Side-chain replacements in a minibinder against a winged helix-turn-helix regulator

A tryptophan, the only one in the target sequence, sat on a strand at one side of the binding site, near a lysine, an isoleucine and a tyrosine. The rest of the site was formed mainly by two short helical stretches and the loop between them. The target was a winged helix-turn-helix transcriptional regulator from Bacillota, possibly one domain of the full protein.

Target sequence: MEHVFIENAKLFKALGDPKRLKIIELLSKGEMCACKILEAFEMSQSTLSHHLKILSDCGLIKGRNEGKWIHYSLNKDNLEKIQQLLEGLNK

Starting binder sequence: PEEELRRIAAALPTMTEEDRKEYARQLAEIVRQDPSEEGADRFLEIFADELMEMGLEREEAQNWAQVFYHFAKNEDEEKLRKFFKDAAEVLNQ

Here is the predicted structure of the unmutated complex.
Amino acid sequence: MEHVFIENAKLFKALGDPKRLKIIELLSKGEMCACKILEAFEMSQSTLSHHLKILSDCGLIKGRNEGKWIHYSLNKDNLEKIQQLLEGLNK
Amino acid sequence: PEEELRRIAAALPTMTEEDRKEYARQLAEIVRQDPSEEGADRFLEIFADELMEMGLEREEAQNWAQVFYHFAKNEDEEKLRKFFKDAAEVLNQ
Repeated sequence: MEHVFIENAKLFKALGDPKRLKIIELLSKGEMCACKILEAFEMSQSTLSHHLKILSDCGLIKGRNEGKWIHYSLNKDNLEKIQQLLEGLNK
Repeated sequence: PEEELRRIAAALPTMTEEDRKEYARQLAEIVRQDPSEEGADRFLEIFADELMEMGLEREEAQNWAQVFYHFAKNEDEEKLRKFFKDAAEVLNQ
């Protein structure tokens, strides 16, 4: 199987969840730690950890360490890749 | 306070409901007594280290520590009790 299709499918699977889409929307407004994401959502930390891992493993988000804190942000390059893929299909 | 933080974190898998009530109060008090950046860093380091010793990956342990610190600082004991229960379920799997 062509490697590009496998990697793109992982990105779409990661996006195919309402809670993960909401996490992405929240992070589009700026970088934040898990505790701030939890304040915006009514979910458990274990559930958030699961979603953050899925988004991180496929490269849609990234973590930045600041001392003992982790701040999450969007990986805009990978979001742009999805946008370009869809534009190409729509043409 | 360091020893008490280690004891609370290490107790997560075996806390009773009464333990959760008492430890939520104790975490809030610990943060209230030292709200400095240095106090926060010690809290985060100790809690994350204990969680990693119990099997969590570093990033997950750091996120849990940040969550406990945040809600302890806000003195939200109800949320702390819920997060204690949540963490115990993760650690006992």

The structures and changes in binding described here were all predicted, and none was measured.

The binder had 93 residues. Its fourth helix lay across the site, with the third helix beside the target's Lys68 and Trp69 and the fifth beside the target's Gln45 and Ser46. Each candidate carried one or two replacements in the binder and was compared with the baseline, the best design up to that point.

The first candidate, Asn63Arg + Gln66Phe, ranked far worse than the starting design. The binder's Asn63 had rested against the target's Ala34 and Tyr72 and hydrogen-bonded to the tyrosine, while its Gln66 had lain along the target's Trp69 and bonded to the backbone of Ile70. No reliable complex emerged for the candidate. Arginine may have been too long, and phenylalanine cannot make the backbone bond, but their effects could not be separated.

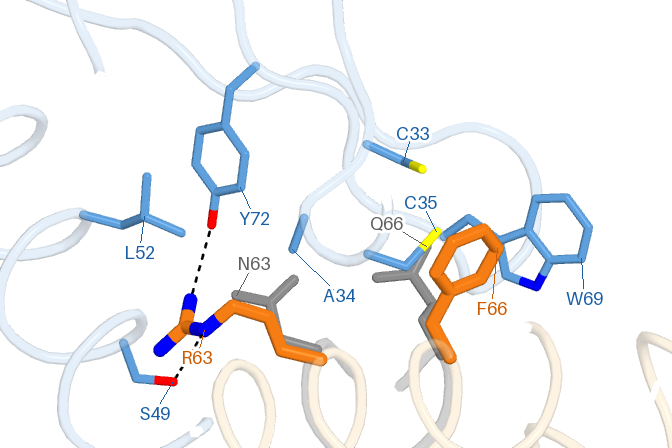
Asn63Arg + Gln66Phe near the target's Ala34, Trp69 and Tyr72, with old side chains in gray, new ones in orange and target residues in blue. In every panel, a dashed line is a polar contact in that particular model; some don't hold up in repeat predictions, and the text doesn't count them.

With Glu59Ile + His70Asn, predicted binding was greatly reduced. The binder's Glu59 had touched the target's Ile70 and hydrogen-bonded to Tyr72, and its His70 had sat against the target's Cys35 and Glu39, bonding to the glutamate. The binder could no longer be placed with confidence. Isoleucine has no polar group to offer a tyrosine hydroxyl, and asparagine has less surface than histidine, so either could have contributed.

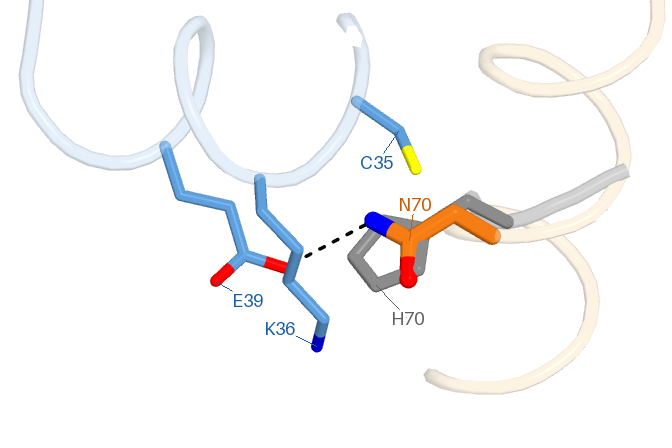
His70Asn beside the target's Cys35, Lys36 and Glu39.

Gln66Lys + Asp86Val had a strongly negative predicted effect. On the fifth helix, the binder's Asp86 had hydrogen-bonded to the backbone of the target's Gln45 and Ser46 and to the serine side chain. A carboxylate suits the start of a helix, where backbone NH groups are exposed, and valine cannot cap them. The new lysine also brought positive charge near the target's Lys68. Both explanations remained tentative, since the model gave no dependable pose.

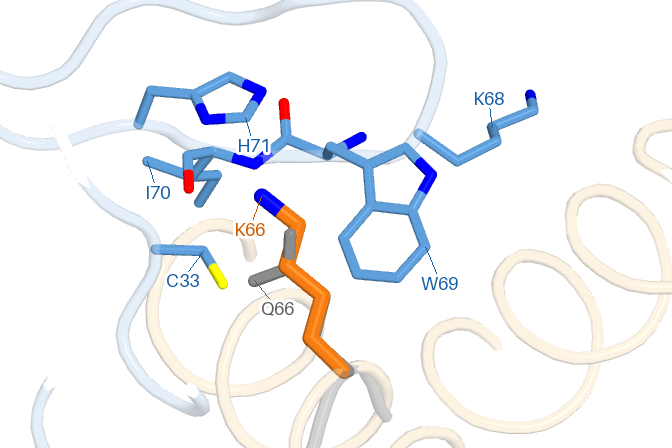
Gln66Lys laid onto the baseline's pose, near the target's Lys68, Trp69 and Ile70.

Next came Glu59Tyr + Asp86Gln, which ranked worse. The new tyrosine contacted the target's Lys53, giving up Ile70 and the bond to Tyr72. The glutamine touched the target's Ser44 and kept the bond to the Gln45 backbone, but lost those to Ser46. Elsewhere, the binder's Asn63 gained a bond to the target's Ser49, and its Trp64 came away from Ser46. The new contacts apparently did not make up for what the two carboxylates had provided.

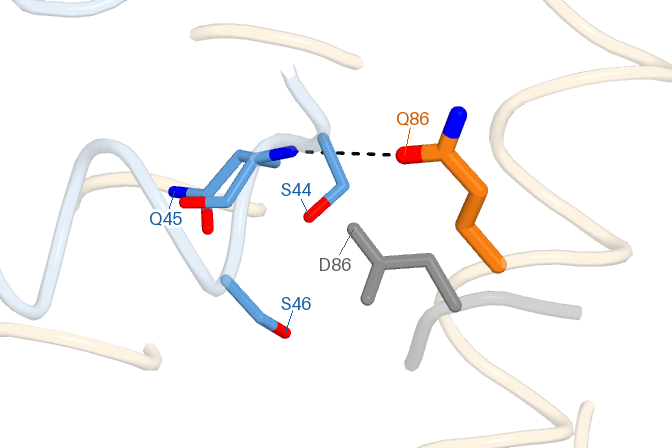
Asp86Gln beside the target's Ser44, Gln45 and Ser46.

His70Asn on its own reduced predicted binding. The asparagine still touched the target's Cys35 and hydrogen-bonded to Glu39, but no longer lay against the glutamate. This suggested that the histidine ring supplied useful surface as well as a bond. The loss was smaller than with Glu59Ile + His70Asn, implying that the isoleucine had added a cost of its own.

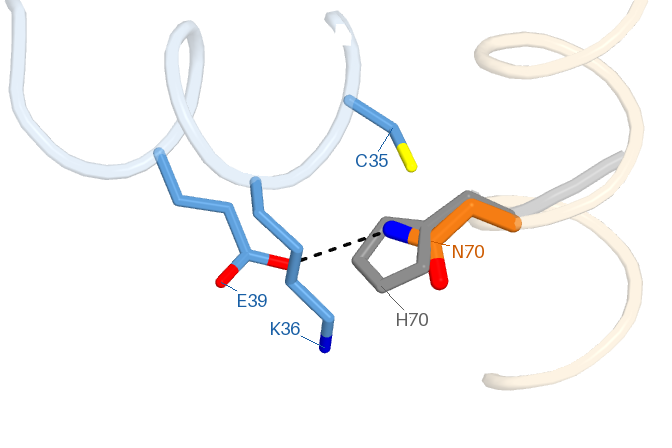
His70Asn with the target's Cys35, Lys36 and Glu39.

Leu44Ile + Gln66Asp ranked far below the baseline. The binder's Leu44, on the third helix, had nestled against the target's Lys68 and Trp69, and Gln66 had shared that tryptophan. The prediction did not settle on a bound arrangement. Isoleucine branches closer to the backbone than leucine, and aspartate is shorter than glutamine and charged, so both may have covered the indole less well.

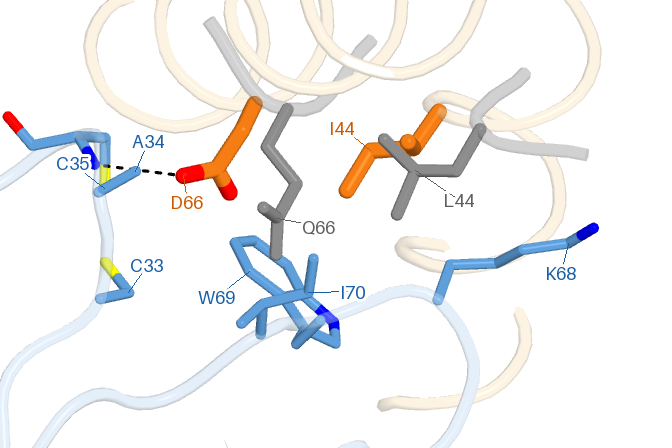
Leu44Ile + Gln66Asp around the target's Lys68, Trp69 and Ile70.

For Trp64Tyr, the predicted effect was positive. The binder's tryptophan had contacted the target's Gln45 and Ser46, whereas the tyrosine met only Gln45, and the binder's Phe83 gained contact with the target's Ser44. The smaller ring may have let the fifth helix settle against this polar corner, although the contacts alone did not establish that. This candidate became the baseline.

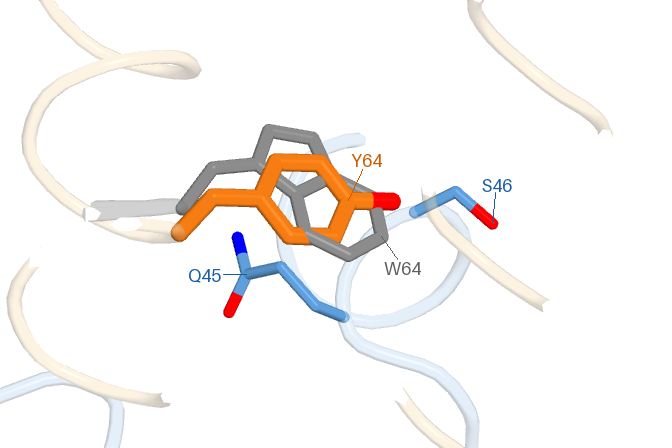
Trp64Tyr next to the target's Gln45 and Ser46.

Predicted binding was sharply reduced by Phe71Tyr + Asp86Ser. The binder's Phe71 had leaned on the target's Glu39, but the tyrosine only grazed Leu38. The serine lost the aspartate's hydrogen bonds to the target's Gln45 and Ser46, and scarcely reached Ser44. The binder's Phe83 also parted from the target's Leu38 and Ser44, as though this whole side of the interface had loosened.

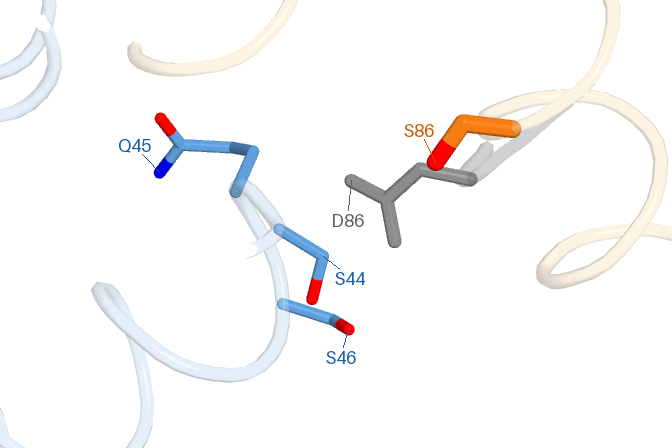
Asp86Ser near the target's Ser44, Gln45 and Ser46.

Taken alone, Phe71Tyr ranked worse. The tyrosine made only glancing contact with the target's Glu39, and the binder's Asp86 lost its bond to the backbone of the target's Ser46. The added hydroxyl may have shifted the ring and disturbed the fit nearby. The paired candidate had fallen further, which pointed to an additional penalty from the short, uncharged serine at binder position 86.

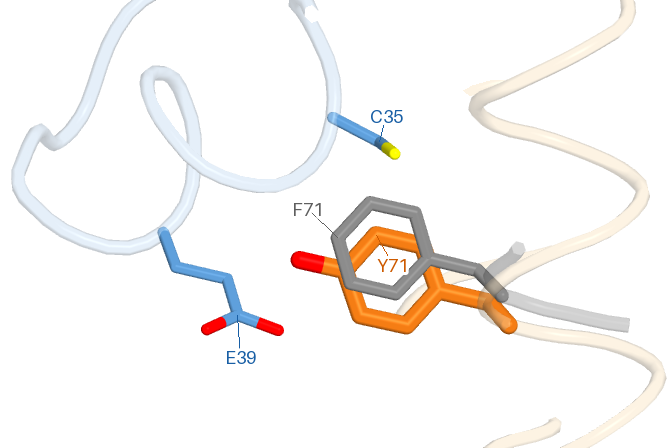
Phe71Tyr beside the target's Cys35 and Glu39.

The predicted effect of Val67Ser was negative. The binder's valine had sat against the target's Cys35 and Leu38, a small nonpolar patch. Serine left that patch and hydrogen-bonded to the target's Gln45, while the binder's Phe83 and Asp86 both lost their packing against Ser44. The new bond seemed a poor exchange for hydrophobic contact in the middle of the interface.

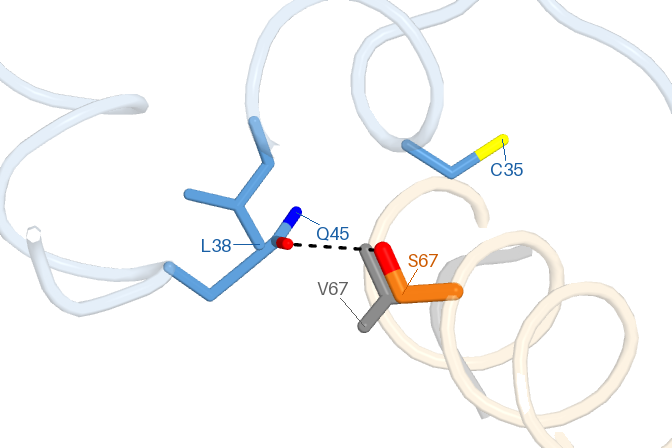
Val67Ser among the target's Cys35, Leu38 and Gln45.

Gln66Met + Val67Ile left predicted binding essentially unchanged. Methionine gave up the bond to the backbone of the target's Ile70 but lay against both Trp69 and Ile70. The new isoleucine kept the target's Cys35 and Leu38 and also reached Ala34 and Gln45. On the fifth helix, the backbone of the binder's Phe83 gained a bond to the target's Gln45, while Asp86 exchanged its bond to the Gln45 backbone for one to Ser44 and now rested against Gln45. Extra packing may have offset the lost bond at position 66, which was evidently dispensable in this pairing. Neither replacement was carried forward.

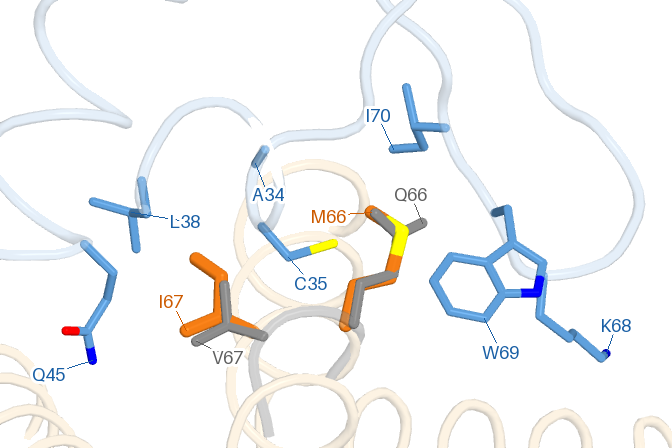
Gln66Met + Val67Ile with the target's Ala34, Cys35, Leu38, Gln45, Trp69 and Ile70.

With Glu59His, the design ranked far worse. In this baseline, the binder's glutamate both touched and hydrogen-bonded to the target's Tyr72, whereas the histidine contacted only Ile70. As a single replacement, it gave the clearest evidence for this position. Together with the isoleucine and tyrosine candidates, it suggested that the tyrosine hydroxyl was best met by a flexible carboxylate.

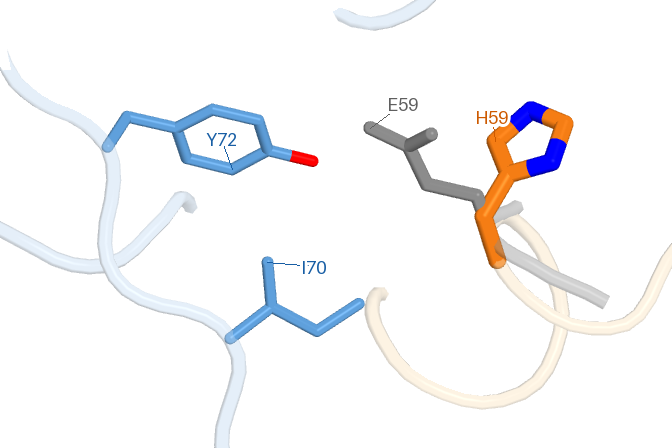
Glu59His near the target's Ile70 and Tyr72.

Asn63Ser greatly reduced predicted binding. No trustworthy pose was found to replace the one in which the binder's asparagine fitted against the target's Ala34 and bonded to Tyr72. Serine was probably too short to do both jobs. With the earlier arginine candidate, this hinted at a narrow size preference, though only the serine was tested alone.

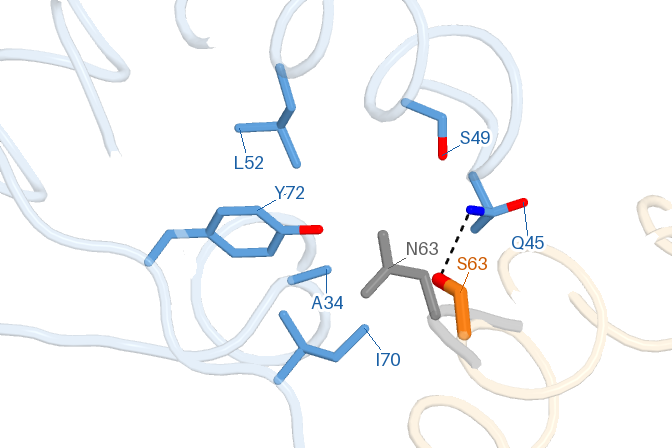
Asn63Ser amid the target's Ala34, Ser49, Leu52 and Tyr72.

For Leu44Glu, the predicted effect was large and negative. The glutamate stayed against the target's Lys68 but lost the leucine's contact with Trp69, and the binder's Gln66 gained a bond to the Lys68 backbone. An acid beside a lysine might look attractive, yet no salt bridge appeared. Nonpolar cover for the tryptophan seemed to be the more valuable role.

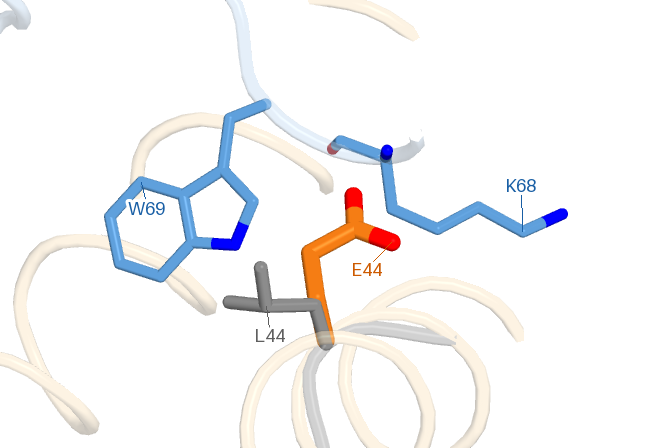
Leu44Glu beside the target's Lys68 and Trp69.

Asp41Glu + Phe83Glu improved predicted binding. The binder's Glu41 touched the target's Lys68, as the aspartate had. Its Glu83 gave up the phenylalanine's contact with the target's Leu38, stayed against Ser44 and Gln45, and bonded to the Gln45 backbone. The binder's Asp86 switched its bond from that backbone to Ser44, its Val67 regained contact with Gln45, and its Phe71 now met Leu38. A second carboxylate at the start of the target helix was a plausible source of the gain, but neither replacement was tested alone. Both were kept in the new baseline.

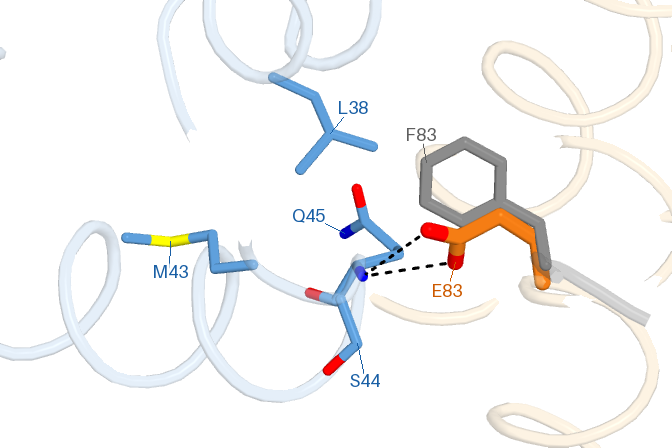
Phe83Glu with the target's Leu38, Met43, Ser44 and Gln45.

After Gln62Lys, predicted binding was about the same. The binder's glutamine had contacted the target's Ile70. Lysine kept that contact, touched the target's Lys68 and hydrogen-bonded to Asn65. Nearby like charge or the cost of ordering a long side chain may have cancelled the benefit, and the baseline stayed as it was.

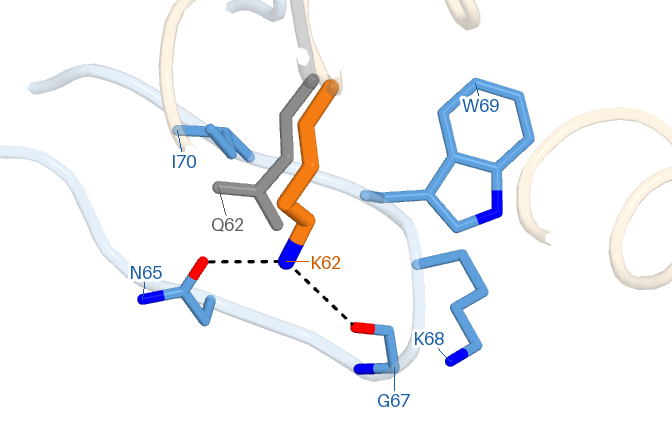
Gln62Lys near the target's Asn65, Lys68 and Ile70.

The best design overall was therefore Asp41Glu + Trp64Tyr + Phe83Glu, which ranked far better than the start. Its interface was predicted with confidence and also included a hydrogen bond from the binder's unchanged Glu37 to the target's Trp69.

Final binder sequence: PEEELRRIAAALPTMTEEDRKEYARQLAEIVRQDPSEEGAERFLEIFADELMEMGLEREEAQNYAQVFYHFAKNEDEEKLRKEFKDAAEVLNQ

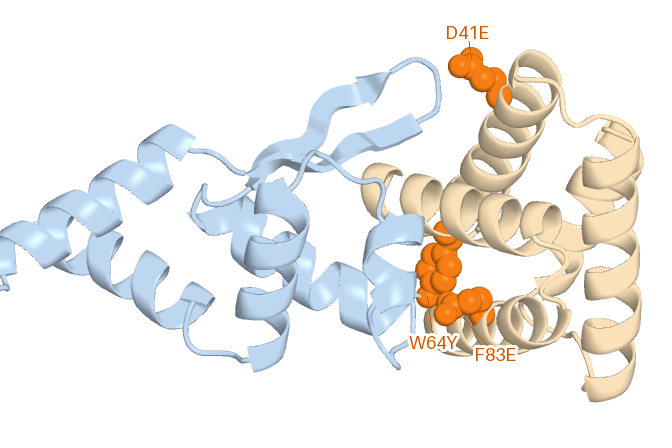
The whole final complex, with the target in pale blue, the binder in pale orange and the side chains that differ from the start as orange spheres.

Along the target's strands, the predictions favored Glu59 and Asn63 on the binder as partners for Tyr72, and Leu44 as nonpolar cover for Trp69. Binder position 66 suited a long, uncharged, flexible side chain: glutamine, or methionine when paired with Ile67. Position 62 accepted glutamine or lysine. Against the target's Cys35, Leu38 and Glu39, they favored a branched hydrophobic residue at binder position 67, histidine at 70 and phenylalanine at 71. Around the target's Ser44, Gln45 and Ser46, they favored tyrosine over tryptophan at binder position 64 and aspartate at 86, along with glutamate at 83, tested only together with Glu41.

The changes to avoid, by these predictions, were removing the carboxylate at binder position 59 or 86, shortening the side chain at 63 or 70, making 44 or 67 polar, and adding a hydroxyl at 71. Phenylalanine, lysine and aspartate at 66 were also suspect, though each was seen only in a pair.